Designing a minibinder against a Micrococcaceae tail assembly chaperone

The surface covered by the binder is a mostly helical face of a tail assembly chaperone from Micrococcaceae, where methionines, isoleucines and aromatic residues lie among several glutamates. All structures and outcomes here are inferred from computer predictions, not measured.

Target sequence: MPVSKSRKGGRSTKKQYSFVKFEFEGFNDPFELPSFEQMPIGIIEAMEKGNISKIVGWLDSAGVDKSTLDDFRELSQEEVMPFTEAWGNGQPVGLGNSES

Starting binder, 70 residues in three helices: MSEEEKEKEREEAREKVLERLEEFLATGSYRNRKKVLQFMFQVVFLFNDVGLDDDISYVVRYVLRLYFNQ

The two are predicted to dock like this:
């Protein structure tokens, strides 16, 4: 069936992510990231394919600032396990972490 | 990185994943969504520079099936 152009697609409003904050050994500033459980299905699929760049893209689109993303990219392989533990136990920052 | 260096790194990463997988299964960690996601992050980071092979890709898909079937 030919698809009409009736479908707009996408979210009707920008998704608001709940952020958590945690410190991690070896970095000068705390990390503020979307809580782990909010990861979209598309990013879970990217992990199945081993595509780390999609994970970084998600964090960027969720509003993680550039300096935090730069720190995230510096993680070594041995740091990944403790980092994800800290991320999962981070302190909630509050909804709508876009206050400015 | 040379192909020899990539293959050696891949073999080391495979060994780590299989060891981690054994513990992951034995402790029942596949029942915990956070631990499943942590395992997948570990695999993605370990293979970031060298790429997944077919056996590790199967492991990742198996763990994802555990994640979606809870």
């Amino acid at each position: 069936m030919p698809v009409s152009k009736s479908r707009k697609g996408g979210r009707s409003t920008k998704k608001q992510y709940s952020f958590v904050k945690f410190e991690f050994e070896g970095f000068n500033d705390p990390f503020e990231l979307p809580s782990f459980e909010q990861m979209p299905i598309g990013i879970i699929e990217a992990m199945e394919k081993g595509n780390i760049s999609k994970i970084v893209g998600w964090l960027d689109s969720a509003g993680v600032d550039k300096s935090t993303l730069d720190d995230f990219r510096e993680l070594s392989q041995e740091e990944v396990m403790p980092f994800t533990e800290a991320w999962g136990n981070g302190q909630p920052v509050g909804l709508g972490n876009s206050e400015s | 990185m040379s192909e020899e260096e990539k293959e050696k790194e891949r073999e080391e990463a495979r060994e780590k994943v299989l060891e981690r997988l054994e513990e992951f299964l034995a402790t029942g960690s596949y029942r915990n969504r956070k631990k499943v996601l942590q395992f997948m992050f570990q695999v993605v980071f370990l293979f970031n520079d060298v790429g997944l092979d077919d056996d590790i890709s199967y492991v990742v898909r198996y763990v994802l099936r555990l994640y979606f079937n809870q």

The starting binder has no reliable placement on the target. Every mutation is in the binder, and each mutant is built from the running best and compared with it. Only improvements are carried forward.

Problem. Do Arg20Met, Leu37Phe, Met40Phe and Phe41Val together disrupt the binder's association with the target?

Solution. Yes, predicted association suffers. Helix 1 loses a charge, and helix 2 gains two aromatic rings while losing another. The binder still finds no definite position, so contacts cannot explain the decline.

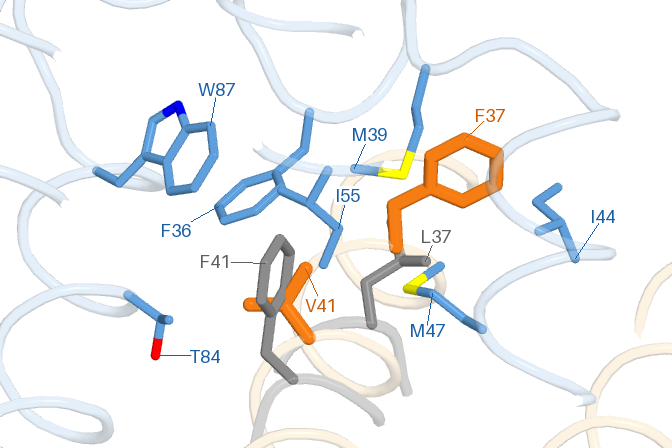
Phe41Val and Leu37Phe are shown with old side chains in gray, new ones in orange and target residues, including Phe36, Ile44 and Trp87, in blue. In every panel, a dashed line is a polar contact in that particular model; some don't hold up in repeat predictions, and the text doesn't count them.

Problem. Does Phe41His make this a better binder?

Solution. No, it is predicted to be a worse one. A smaller, more polar ring replaces phenylalanine in helix 2. The position may need hydrophobic bulk, although there are no dependable contacts to check.

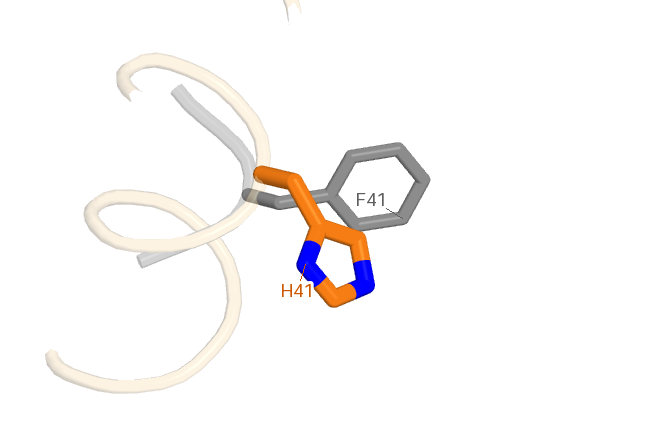
Phe41His is shown with the old binder laid onto the new pose and no target residue near enough to draw.

Problem. Is it correct that the mutant with Gln38Gly, Phe45Val, Arg61His and Phe68Trp outperforms the running best in binding the target?

Solution. Incorrect; it is predicted to underperform. Glycine and valine may weaken helix 2, as both are poor helix formers. However, helix 3 also changes twice, and the binder's placement remains uncertain.

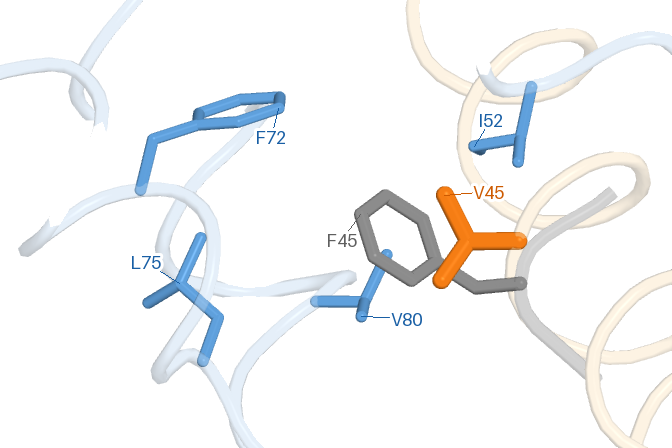
Phe45Val is shown with target Ile52, Phe72, Leu75 and Val80.

Problem. Do Lys34Ile, Phe41Glu, Gln42Phe and Leu46Glu reduce affinity for the target?

Solution. Yes, predicted affinity decreases. Two hydrophobic side chains on helix 2 become acidic, while two polar ones become hydrophobic. Burying the acids could be costly, but no clear binding mode emerges to confirm this.

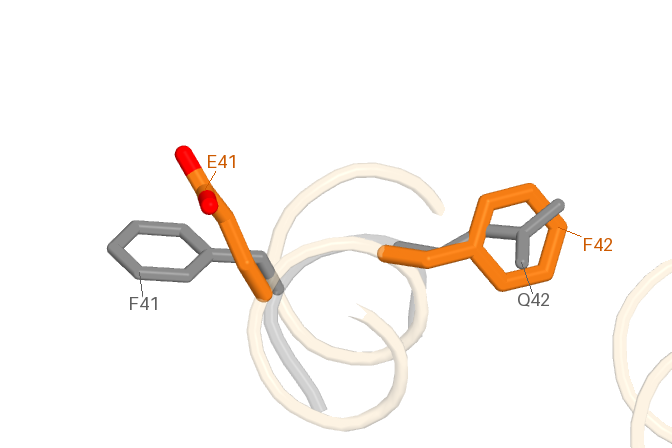
Phe41Glu and Gln42Phe are shown with the old binder laid onto the new pose and no target residue within drawing range.

Problem. How is the thermodynamic favorability of binding affected by Gln38His?

Solution. It is predicted to go down. A flexible amide on helix 2 becomes a stiffer ring with different hydrogen-bonding geometry. With neither design reliably placed, the cause is unclear.

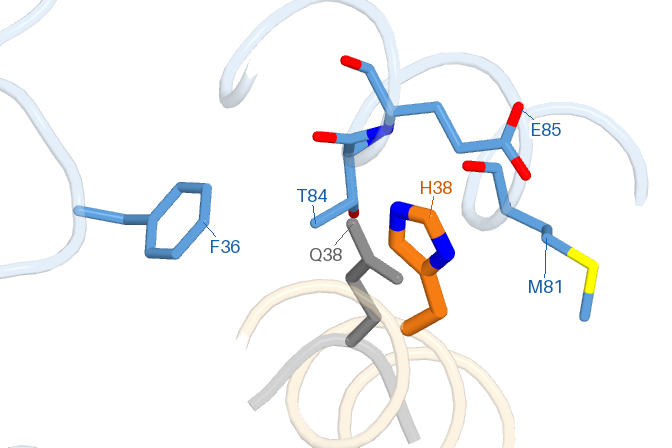
Gln38His is shown with target Phe36, Met81, Thr84 and Glu85.

Problem. A colleague thinks the mutant with Arg20Tyr, Leu37His, Val60Ala and Tyr67Phe binds more poorly than the running best. Is that true?

Solution. Yes, the prediction agrees with your colleague. The mutations span all three helices and reduce hydrophobicity at positions 37 and 60. There is still no settled interface, and no single mutation can be blamed.

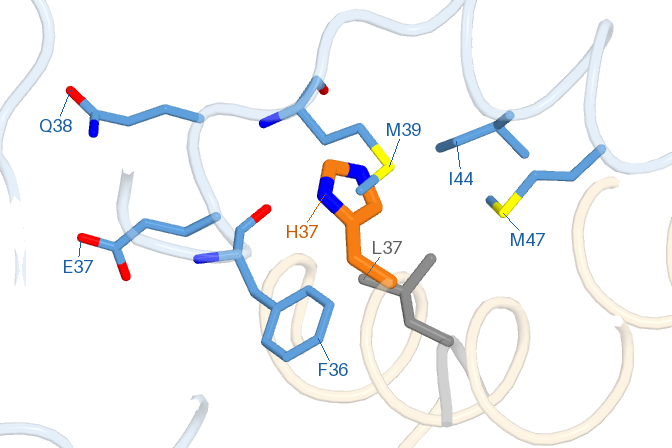
Leu37His is shown with target residues including Phe36, Glu37 and Ile44.

Problem. Do Glu9Gln, Gln38Val, Phe41Tyr and Asn48Ser disrupt association with the target?

Solution. Yes, association is computed to weaken. Helix 1 loses a charge, while helix 2 loses two amides and gains a hydroxyl on its ring at 41. The complex is too uncertain to show which change matters.

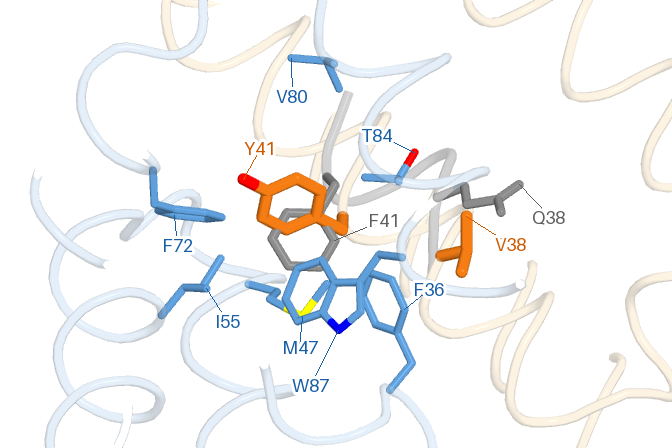
Phe41Tyr and Gln38Val are shown with target residues including Phe36, Ile55, Thr84 and Trp87.

Problem. Does Leu37Tyr make this a better binder?

Solution. Yes, it is predicted to, and this mutant becomes the running best. The binder now takes a definite position, with Tyr37 of helix 2 resting against target Phe36, Glu37 and Ile44. Tyrosine plausibly suits this mixed patch because its ring covers nonpolar surface while its hydroxyl tolerates water and nearby charge. Phenylalanine and histidine at 37 came with other mutations, so those mutants do not show whether the hydroxyl is needed.

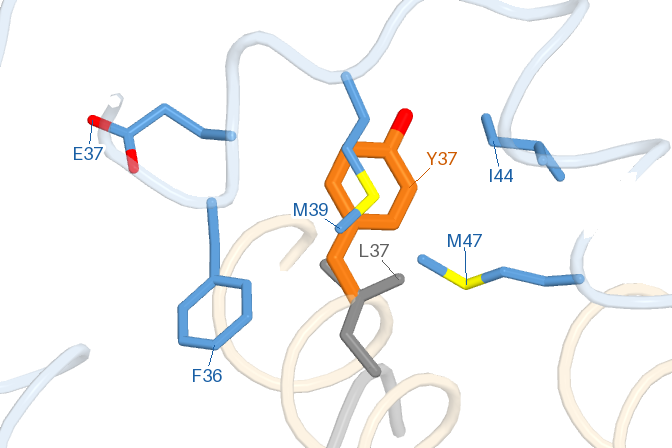
Leu37Tyr is shown with target Phe36, Glu37, Met39, Ile44 and Met47.

Problem. Is it correct that the Ile56Val mutant outperforms the running best in binding?

Solution. Incorrect; it underperforms in the prediction. Ile56 on helix 3 lies against Gly50 in a target loop, and with valine the binder's placement becomes uncertain. Glycine has no side chain to offer, so isoleucine's extra carbon may be needed to reach it.

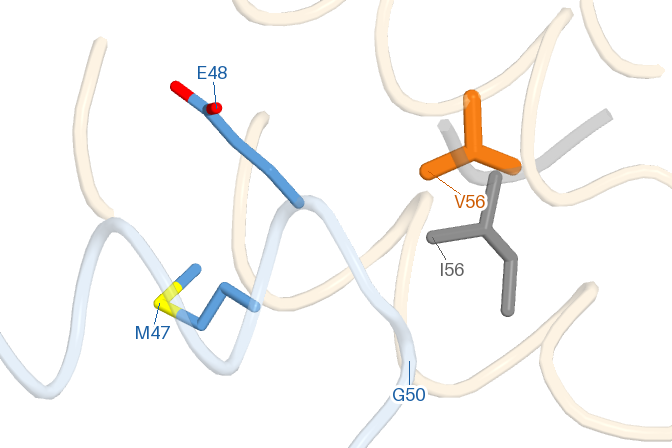
Ile56Val is shown with target Met47, Glu48 and Gly50.

Problem. Does Gln42Glu reduce affinity for the target?

Solution. Yes, computed affinity falls. Gln42 on helix 2 touches target Met81 and Thr84 and hydrogen-bonds to the latter, whereas the mutant has no dependable interface. Glutamate keeps the shape but adds a charge and cannot donate a hydrogen bond, which may be costly in this setting.

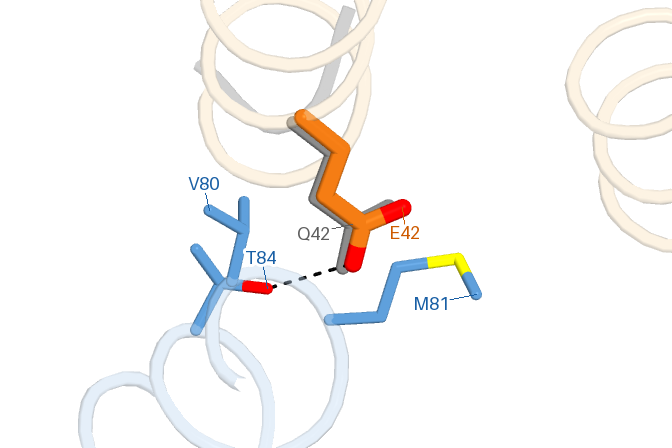
Gln42Glu is shown with target Val80, Met81 and Thr84.

Problem. How do Gln38Lys, Val50Ile, Ser57Phe and Leu64Ile affect the thermodynamic favorability of binding?

Solution. It is expected to go down. In the running best, Gln38 contacts target Phe36 and hydrogen-bonds to the backbone of target Thr84, while Ser57 bonds to the backbone of target Glu48. Val50 and Leu64 only graze the target. The mutant has no clear placement, perhaps because both hydrogen-bonding residues are replaced.

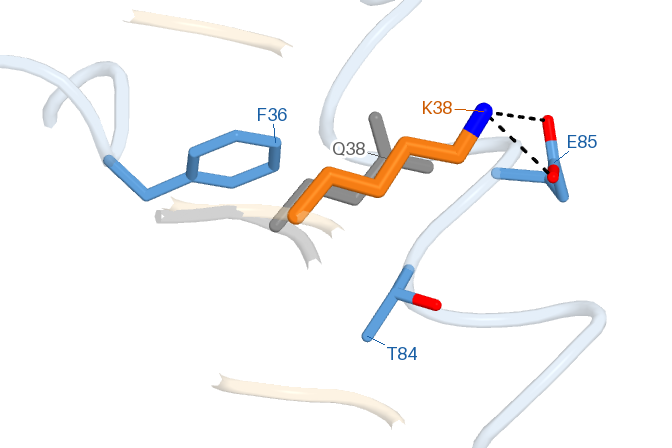
Gln38Lys is shown with target Phe36, Thr84 and Glu85.

Problem. Is it true, as a colleague thinks, that the mutant with Tyr37Gln, Phe41Lys, Asn48Asp and Asp49Asn binds more poorly than the running best?

Solution. Yes, predicted binding is far poorer. Before the change, Phe41 nestles among target Phe36, Met39, Met47, Ile55 and Trp87, Asn48 meets target Ile52, and Asp49 brushes target Gln77. Afterwards no defined interface remains. Putting a charge into that hydrophobic pocket and removing the Tyr37 ring are both likely contributors.

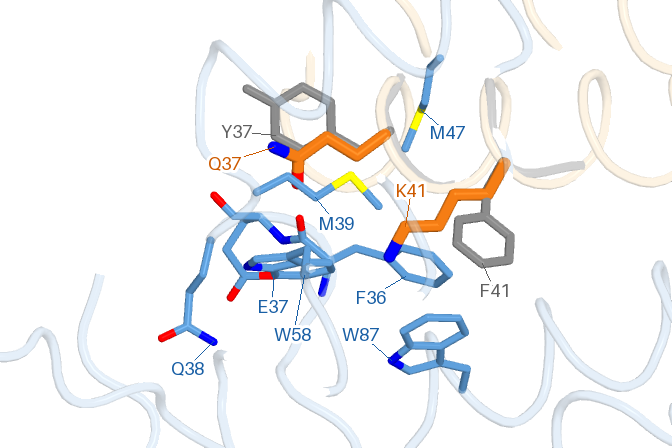
Phe41Lys and Tyr37Gln are shown with the mutant laid onto the earlier design's pose, near target residues including Phe36, Glu37, Met47 and Trp87.

Problem. Do Phe41Met, Val44Pro, Val50Pro and Arg61Gln disrupt association with the target?

Solution. Yes, predicted association is severely disrupted. In the running best, Val44 touches target Met47 and Ile52, and Arg61 forms a salt bridge with target Glu48. The mutant, which cannot be placed reliably, lacks both that positive charge and the ring at 41. Its prolines may also distort helix 2, since proline cannot donate a backbone hydrogen bond.

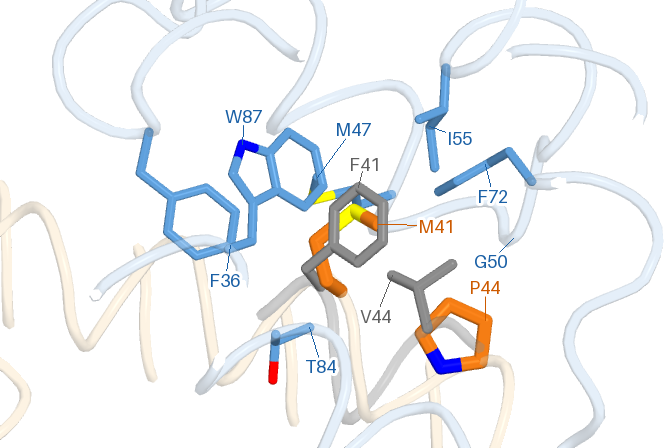
Phe41Met and Val44Pro are shown with target residues including Phe36, Met47, Ile55 and Trp87.

Problem. Does Met40Leu make this a better binder?

Solution. No, the prediction makes it a worse one. Met40 on helix 2 leans on target Met47, and with leucine the binding mode becomes uncertain. Both are hydrophobic, so methionine's reach and flexibility may be what counts.

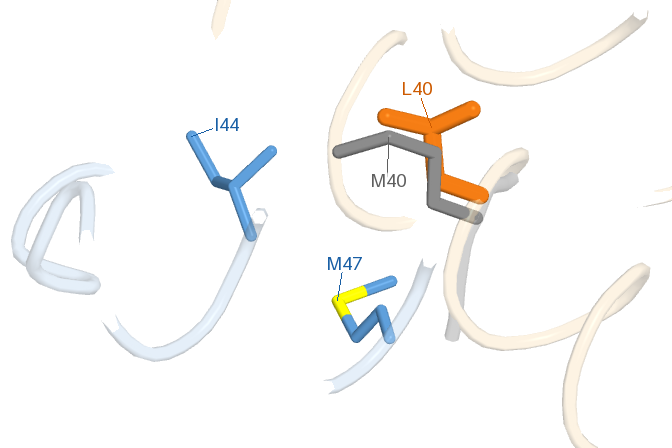
Met40Leu is shown with target Ile44 and Met47.

Problem. Is it correct that the mutant with Gln42Glu, Phe45Met, Leu46Ile and Asp53Leu outperforms the running best in binding?

Solution. Correct; it is predicted to do far better, and all four mutations are carried forward. On helix 2, Met45 keeps phenylalanine's contacts with target Ile52 and Val80 but gives up target Ile55 and Phe72. Glu42 and Ile46 both stay on target Met81. Position 42 loses its hold on target Thr84, and position 46 loses target Val80 and a backbone hydrogen bond to target Gln77. Position 53, on helix 3, makes no lasting contact before or after.

Elsewhere, binder Lys16 now reaches target Met81, and Met40 reaches target Ile44. Lys34 stops packing against target Gly88, Phe41 leaves target Met39, and Gln38 loses its hydrogen bond to target Thr84. These contacts do not readily explain so large a gain, though a flexible methionine might let helix 2 settle more comfortably. Since Gln42Glu alone is unfavorable, its companions seem to offset or alter its effect.

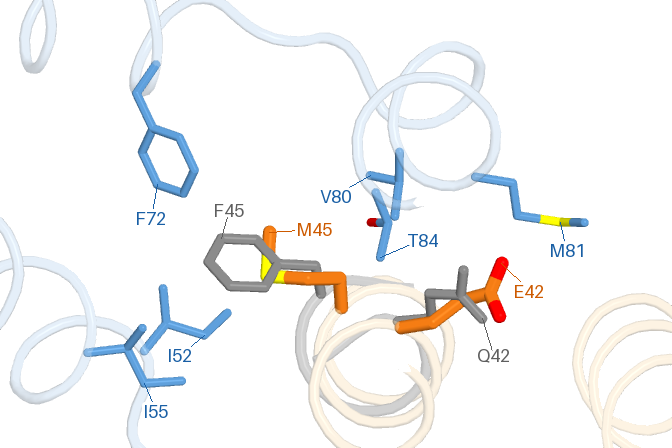
Phe45Met and Gln42Glu are shown with target Ile52, Ile55, Phe72, Val80, Met81 and Thr84.

Problem. Do Lys34Asn, Phe41Tyr, Asp49Gln and Ser57His reduce affinity for the target?

Solution. Yes, predicted affinity drops sharply. In the running best, Phe41 sits among target Phe36, Ile55, Phe72, Thr84 and Trp87. Lys34 touches target Glu37 and hydrogen-bonds to the backbone of target Gly88, Asp49 meets target Gln77, and Ser57 skims target Glu48. The mutant loses this defined arrangement. A buried hydroxyl at 41 or a shorter side chain at 34 could contribute, but neither is tested alone.

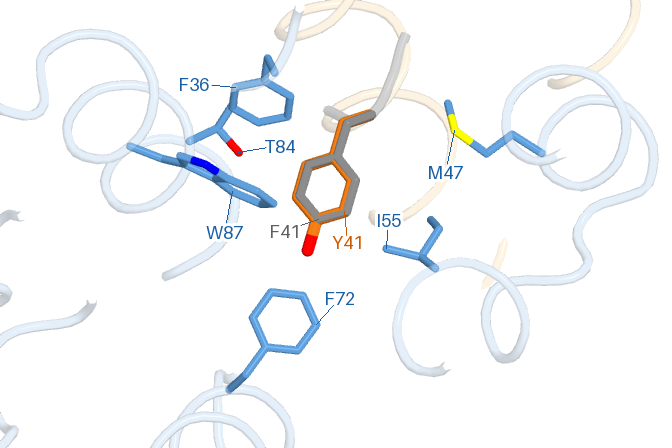
Phe41Tyr is shown with target Phe36, Met47, Ile55, Phe72, Thr84 and Trp87.

The best design overall carries Leu37Tyr, Gln42Glu, Phe45Met, Leu46Ile and Asp53Leu. It has a well-defined modelled interface and is predicted to bind far better than the starting binder.

Final sequence: MSEEEKEKEREEAREKVLERLEEFLATGSYRNRKKVYQFMFEVVMIFNDVGLLDDISYVVRYVLRLYFNQ

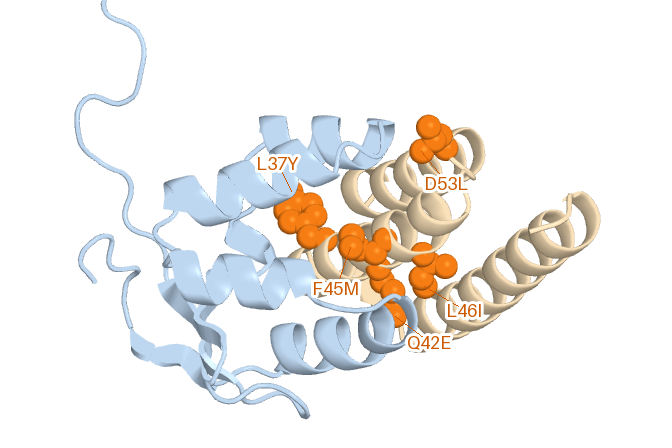
The final complex is shown with the target in pale blue, the binder in pale orange and side chains that differ from the start as orange spheres.

The predictions favor a binder that lays a hydrophobic face of helix 2 across this target. Tyrosine at 37, against target Phe36, Glu37 and Ile44, is the only gain traced to a single mutation. Phenylalanine suits the hydrophobic pocket around position 41: every mutant replacing it fares worse, although only histidine is tested alone. Methionine is preferred to leucine at 40, and Met45 and Ile46, near target Val80 and Met81, are favored as a set with Glu42 and Leu53.

Around that core, the favored design keeps Ile56 against target Gly50, Arg61 paired with target Glu48, and hydrogen bonds from Arg33, Lys34 and Asn48 to the target's backbone. The predictions argue against shortening Ile56, introducing Glu42 by itself or placing polar or charged groups at 41, and, less directly, against replacing Gln38 or putting proline into helix 2.